# Designing a minibinder for an Akkermansiaceae Cgcaxxgcc motif protein

The binder covers a mostly helical surface of the Cgcaxxgcc motif protein from Akkermansiaceae, where alanines, prolines and aromatic rings lie among polar and charged side chains. All structures and binding effects described here are computed, and none is measured.

Target sequence: MTYPERALDFFHQGYNCAQSVLAAFADDLELTVPAALKLSSGFGAGIGRMRGVCGAFSALAMVAGFVRGNTTPDLDDKEAIFSLIRSLAAEFEQAHGSLICRDLLHLGNDVQESARPQARTAAYYASRPCEACIAFCAARGEQLLNRTAY

Starting binder, 92 residues: RSRRDRELDERIRRYYTRLVEEARDEVRERLRRAEDPDVPFLYAIIYIAASALRALKMAEDGDEIREFYEISARRLREAVRRFERRQRRRRR

Backbone model:
């Protein structure tokens, strides 16, 4: 099963977009699946349904950090991981138009959000770009694992 | 809706379903080359197209079909335009 297929399998079980992507990489990140699900759980729906940064992208950033992240406070090492994340963000924006959940879902600024998740119906999946965002991030994360300079 | 209209609608749905499946199979062969920089973008396009097909298969009401189809069609058009702009930038 490909990484995008693993991630979407989690999403179709009802896990949020961040959980879906990160859990697909659990073994590669030296995590149990439950640990990956817990770690990523707060990043869904643009962090806690506040409709900020896409949870799938947040999980991709965690994968990238595991592969290339700095282990020292050296300024050049910090710049290197930030440059990678900025490159991934540019790619995501090229594919989807925004990093921001509110923009991706075409929610107006006056739409009130709560912590209450929506039910996972066929209409939920049909009306949202989240599967495409998840598949993108899982495929890109796989490429990071397979190449040191990608 | 007449019986003829329903039969035409079903032919159209089968035609689009076949086209998407064929395109997905062609892209899947390319996607097995995990180092191709276009692979994540093609995955995004495939799942937007799959969402459109899901909307067509599940809707019983004409208004719901139209709404879900229009959302998915707009997203697919936008995704294809973004992919084409990326390809032009990479060649220049």
């Amino acid at each position: 099963m490909t990484y995008p297929e693993r991630a979407l399998d989690f999403f179709h079980q009802g896990y949020n977009c961040a959980q879906s992507v990160l859990a697909a990489f659990a073994d590669d990140l030296e995590l149990t699946v439950p640990a990956a699900l817990k770690l990523s759980s707060g990043f869904g729906a643009g962090i806690g349904r506040m409709r900020g940064v896409c949870g799938a992208f947040s999980a991709l950033a965690m994968v990238a950090g595991f592969v290339r992240g700095n282990t020292t406070p050296d300024l050049d090492d910090k710049e290197a991981i930030f440059s990678l994340i900025r490159s991934l963000a540019a790619e995501f924006e090229q594919a989807h138009g925004s990093l921001i959940c509110r923009d991706l879902l075409h929610l107006g600024n006056d739409v009130q959000e709560s912590a209450r998740p929506q039910a996972r119906t066929a209409a939920y999946y049909a009306s949202r770009p989240c599967e495409a965002c998840i598949a993108f991030c899982a495929a890109r994360g796989e490429q990071l694992l397979n190449r040191t300079a990608y | 809706r007449s019986r003829r209209d329903r039969e035409l609608d079903e032919r159209i749905r089968r035609y689009y379903t076949r086209l998407v499946e064929e395109a997905r199979d062609e892209v899947r062969e390319r996607l097995r080359r995990a180092e191709d920089p276009d692979v994540p973008f093609l995955y995004a396009i495939i799942y937007i197209a799959a969402s459109a097909l899901r909307a067509l298969k599940m809707a019983e009401d004409g208004d719901e079909i139209r709404e879900f189809y229009e959302i998915s069609a707009r997203r697919l058009r936008e995704a294809v335009r973004r992919f084409e702009r990326r390809q032009r930038r990479r060649r220049r």

Each design makes substitutions in the current lead, the best binder so far, and is compared with it.

1. Q: Binder P40, in helix 2, rests against target F136, A139, R140 and Q143, while binder E35, S72 and R89 only graze the surface. Is E35S/P40N/S72L/R89Q worse at binding than the starting design? A: Yes, it is predicted to be far worse. No reliable pose emerges. Putting polar asparagine against a largely nonpolar patch may be responsible, but the four effects cannot be separated.

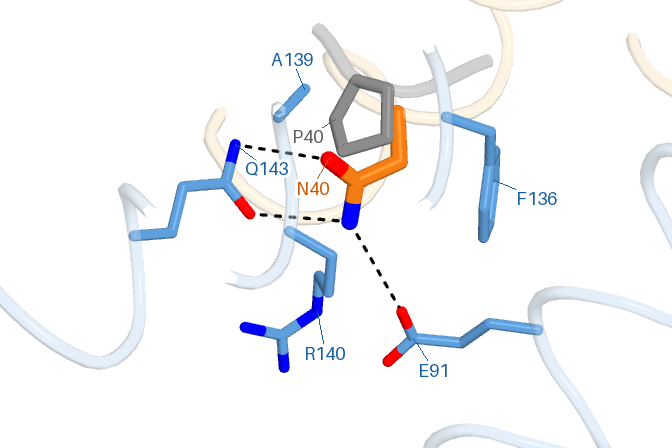
P40N is shown near target E91, F136, A139, R140 and Q143, with the old side chain gray, the new one orange and target residues blue. Throughout, dashed lines are the polar contacts of just the one model drawn; the discussion ignores those that don't recur across predictions.

2. Q: Binder R86, in helix 3, hydrogen-bonds to target Q94. If R86F were made, would binding suffer? A: No, predicted binding improves greatly, and this becomes the current lead. F86 only brushes Q94, while binder R28 and L31 gain contact with target T2, and L31 with target E142. The local contact does not explain so large a gain.

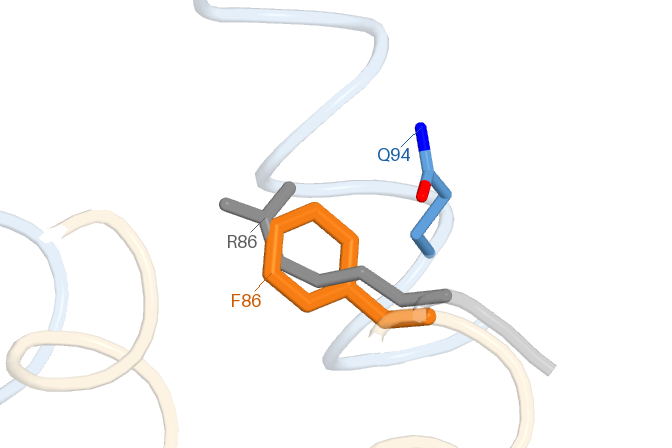
R86F is shown beside target Q94.

3. Q: Binder L31, in helix 1, touches target T2, P4, A139, E142 and Q143, and binder Y47, in helix 2, touches target L8, E131 and A135. Does L31V/Y47F cost any binding? A: Yes, the predicted loss is large. V31 makes no lasting contact, and F47 trades target E131 for E5. Either valine's shorter reach or the missing hydroxyl could be responsible.

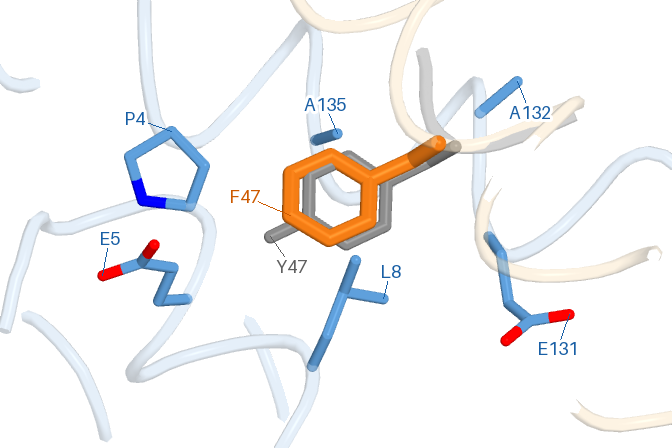
Y47F is shown among target E5, L8, E131 and A135.

4. Q: Binder R54, in helix 2, hydrogen-bonds to target H12, lies against Y125 and forms a salt bridge with E131. Is binding preserved with R54M? A: No, predicted binding is reduced. Methionine still touches H12 and Y125 but makes neither polar interaction, suggesting that packing alone is insufficient here.

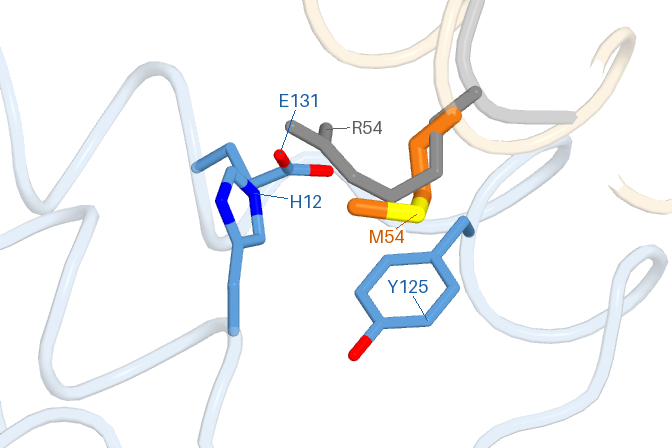
R54M is shown with target H12, Y125 and E131.

5. Q: In binder helix 3, F68 covers target A122, A123 and A126, and R75 hydrogen-bonds to the target backbone at A126 and R128. Binder R24 and F86 skim target E5 and Q94, respectively. Does R24P/F68P/R75Y/F86I bind worse than the current lead? A: Yes, far worse in the prediction. The binder cannot be placed with confidence. The prolines plausibly disrupt helices 1 and 3, though no substitution is isolated.

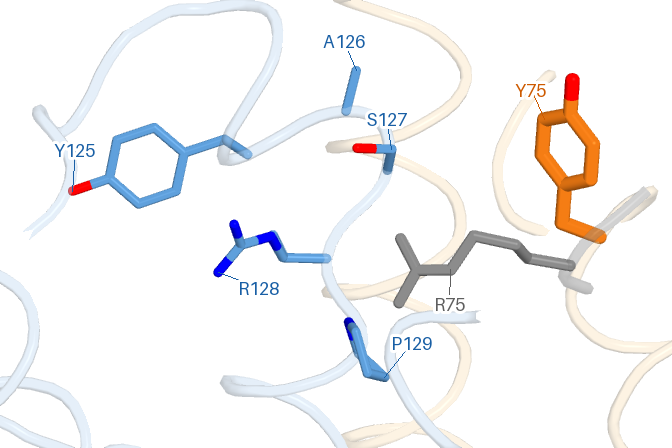
R75Y is laid onto the earlier pose, beside target Y125 through P129.

6. Q: Binder S51, in helix 2, hydrogen-bonds to target E131 and the Y125 backbone. Binder R75 bonds to the target backbone nearby, while V39 and R89 make only glancing contacts. Would binding suffer with V39F/S51A/R75A/R89K? A: Yes, it is expected to suffer badly. With no dependable pose, lost hydrogen bonds and crowding by phenylalanine both remain guesses.

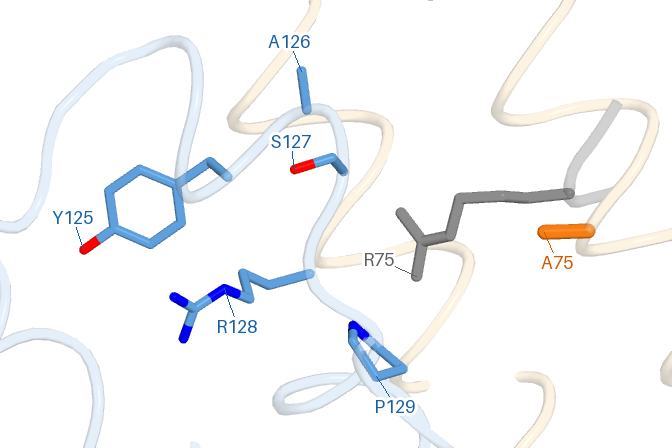
R75A is laid onto the earlier pose, beside target Y125 through P129.

7. Q: Binder A55, in helix 2, sits against target Y125 and A126. Does A55K cost any binding? A: No, modelled binding holds, and the current lead stays. Lysine hydrogen-bonds to the A126 backbone, but binder helix 1 loses contacts with target T2 and E5, perhaps offsetting that gain.

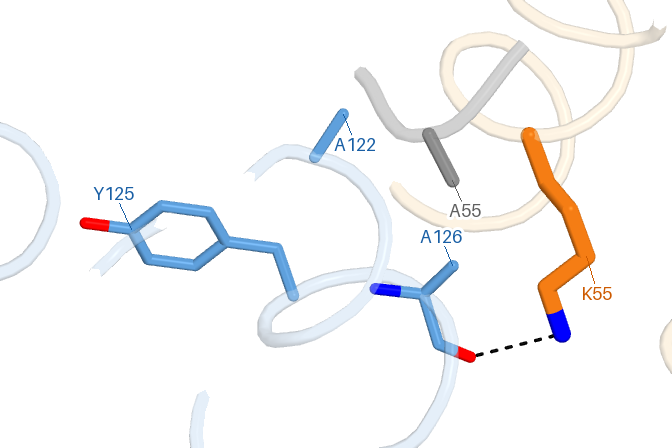
A55K is shown with target A122, Y125 and A126.

8. Q: Binder E35 grazes target Q143, binder A55 meets target Y125 and A126, and binder I71 meets target S127, beside the backbone bonds made by binder R75. Is binding preserved with E35D/A55I/I71Y/R75K? A: No, predicted binding falls sharply. D35 still grazes Q143, I55 keeps only A126, Y71 makes faint contact and K75 loses the backbone bonds. Binder A44 also leaves target F136, so the bulkier side chains may unseat the helices.

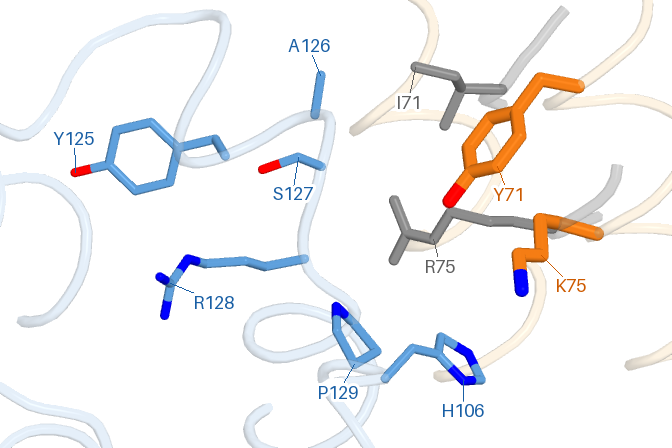
R75K and I71Y are shown with target H106 and Y125 through P129.

9. Q: Binder D36, in helix 2, hydrogen-bonds through its backbone to target Q143, while the binder's terminal R92 has no lasting contact. Is D36E/R92Q worse at binding than the current lead? A: No, it is predicted to be better, and both substitutions carry forward. E36 keeps the bond, Q92 stays free, and helix 1 loses some contacts. These changes do not explain the improvement.

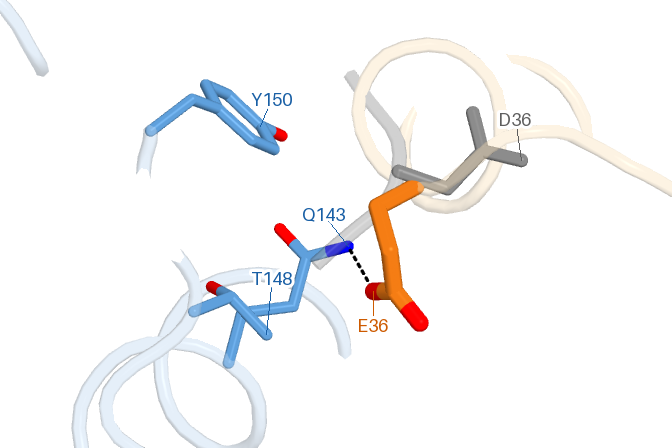
D36E is shown with target Q143, T148 and Y150.

10. Q: Binder I48 touches target A132, binder F68 covers target A122, A123 and A126, and binder A50 and R85 have no steady partners. Would binding suffer with I48T/A50E/F68V/R85E? A: No, computed binding improves, making this the current lead. T48 and E50 lightly touch target A132 and E131, respectively, V68 keeps A122 and A126, and E85 stays free. Binder A55 and I71 gain contacts on those same two alanines, so smaller neighbours may allow closer seating, although no single substitution earns the credit.

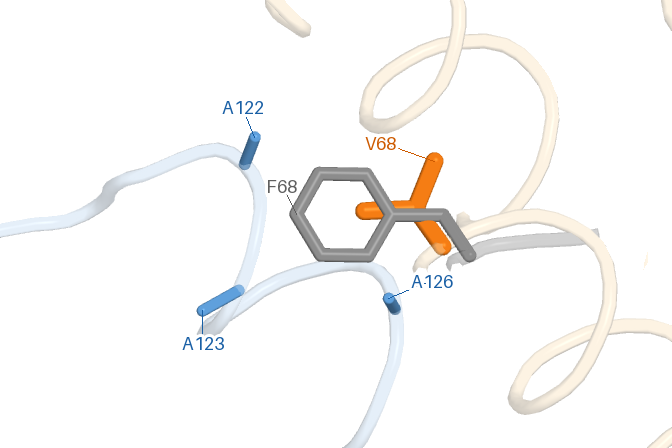
F68V is shown with target A122, A123 and A126.

11. Q: Binder R75 bonds to the backbone of target A126 and R128 and lies along S127 and P129, while binder F86 now rests on target Q94. Does R75A/F86Y cost any binding? A: No cost is predicted, and the current lead is kept. A75 loses contact, Y86 retains Q94, and binder S51 adds a backbone hydrogen bond to target E131. The arginine's bonds appear dispensable in this setting.

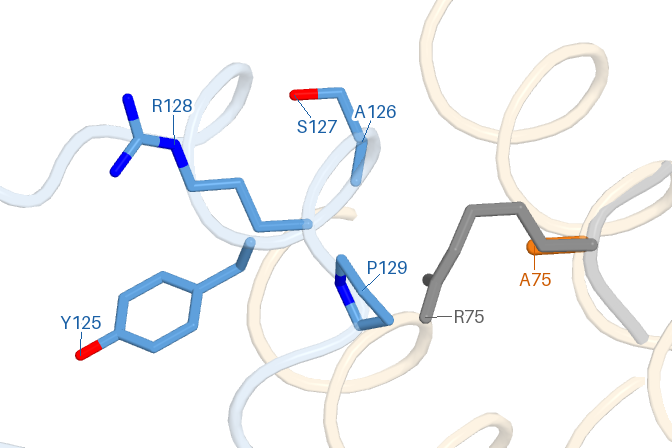
R75A is shown beside target Y125 through P129.

12. Q: Binder R82, in helix 3, leans on target A95 and H96. Is binding preserved with R82H? A: Yes, it is essentially preserved in the prediction, leaving the current lead in place. Histidine keeps both contacts and adds hydrogen bonds to target Q94 and A95. These may merely replace bonds to water.

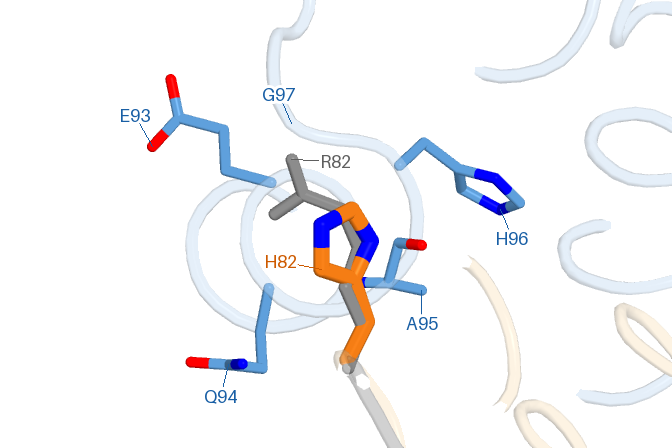
R82H is shown beside target E93 through G97.

13. Q: Binder A55 contacts target A122, Y125 and A126, and binder I71 contacts target A126 and S127. Is A55W/I71V worse at binding than the current lead? A: No, they are predicted to be comparable, and neither substitution is kept. W55 retains all its partners and V71 only S127. Binder R54 loses its salt bridge, but new contacts from binder Y47, E64 and E67 may compensate.

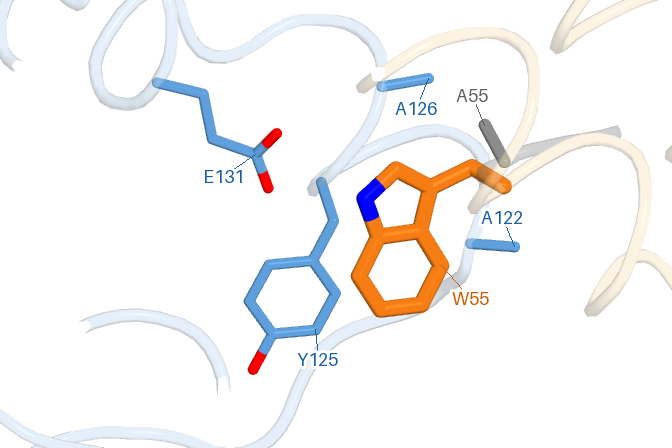
A55W is shown with target A122, Y125, A126 and E131.

14. Q: Binder E36 hydrogen-bonds to target Q143 through both backbone and side chain. Would binding suffer on reverting with E36D? A: No, it is expected to hold steady, and the current lead stands. D36 keeps the backbone bond and touches target T148 and Y150, while binder R54 loses its salt bridge. Either acid seems adequate, perhaps because both retain the backbone bond.

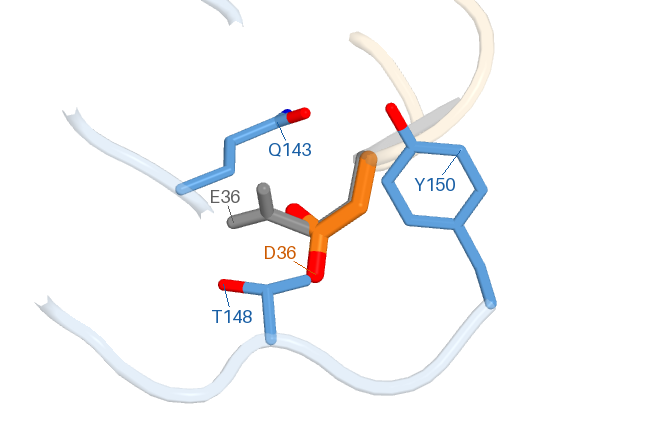
E36D is shown with target Q143, T148 and Y150.

15. Q: Binder R6 has no stable contact, binder E36 bonds to target Q143, and binder S51 bonds to target Y125 and E131. Is binding preserved with R6D/E36D/S51G/F86Y? A: Yes, modelled binding is about the same, so nothing carries forward. D6 stays free, D36 keeps its backbone bond and Y86 rests on target Q94. Serine's hydrogen bonds and the salt bridge from binder R54 disappear, suggesting that neither is essential here.

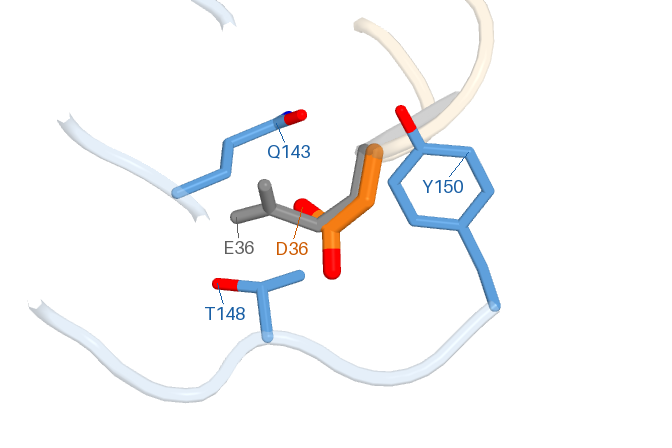
E36D is shown in this combination beside target Q143, T148 and Y150.

The best overall is design 10, which carries D36E/I48T/A50E/F68V/R85E/R86F/R92Q. Its interface is modelled with confidence, and it is predicted to bind far better than the start.

Final binder: RSRRDRELDERIRRYYTRLVEEARDEVRERLRRAEEPDVPFLYAIIYTAESALRALKMAEDGDEIREVYEISARRLREAVRRFEEFQRRRRQ

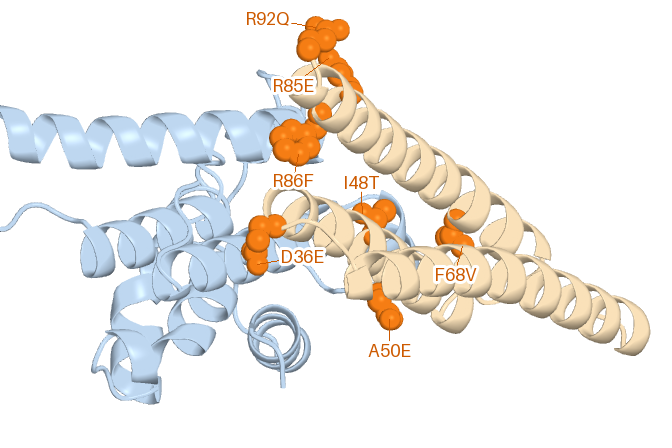
The final complex shows the target in pale blue and the binder in pale orange, with side chains that differ from the start as orange spheres.

The predictions favor a binder whose helix 2 presents a largely nonpolar face: P40, F41 and A44 around target F136, and Y43 and Y47 over target P4, L8 and A135. This rests on contacts and combined substitutions, since none of these positions is varied alone. Arginine is favored over methionine at binder position 54, possibly for its hydrogen bond to target H12, as the salt bridge disappears in other designs without penalty.

In binder helix 3, the predictions favor phenylalanine over arginine at 86, facing target Q94, with tyrosine also tolerated, and they accommodate modest nonpolar side chains at 68 and 71. Binder positions 36, 55 and 82 accept alternatives, as do 51 and 75 in some combinations. Judging from grouped substitutions only, the changes to avoid are new prolines within helices, a polar residue at 40, trimming L31 and Y47 together, and enlarging 55 and 71 at once.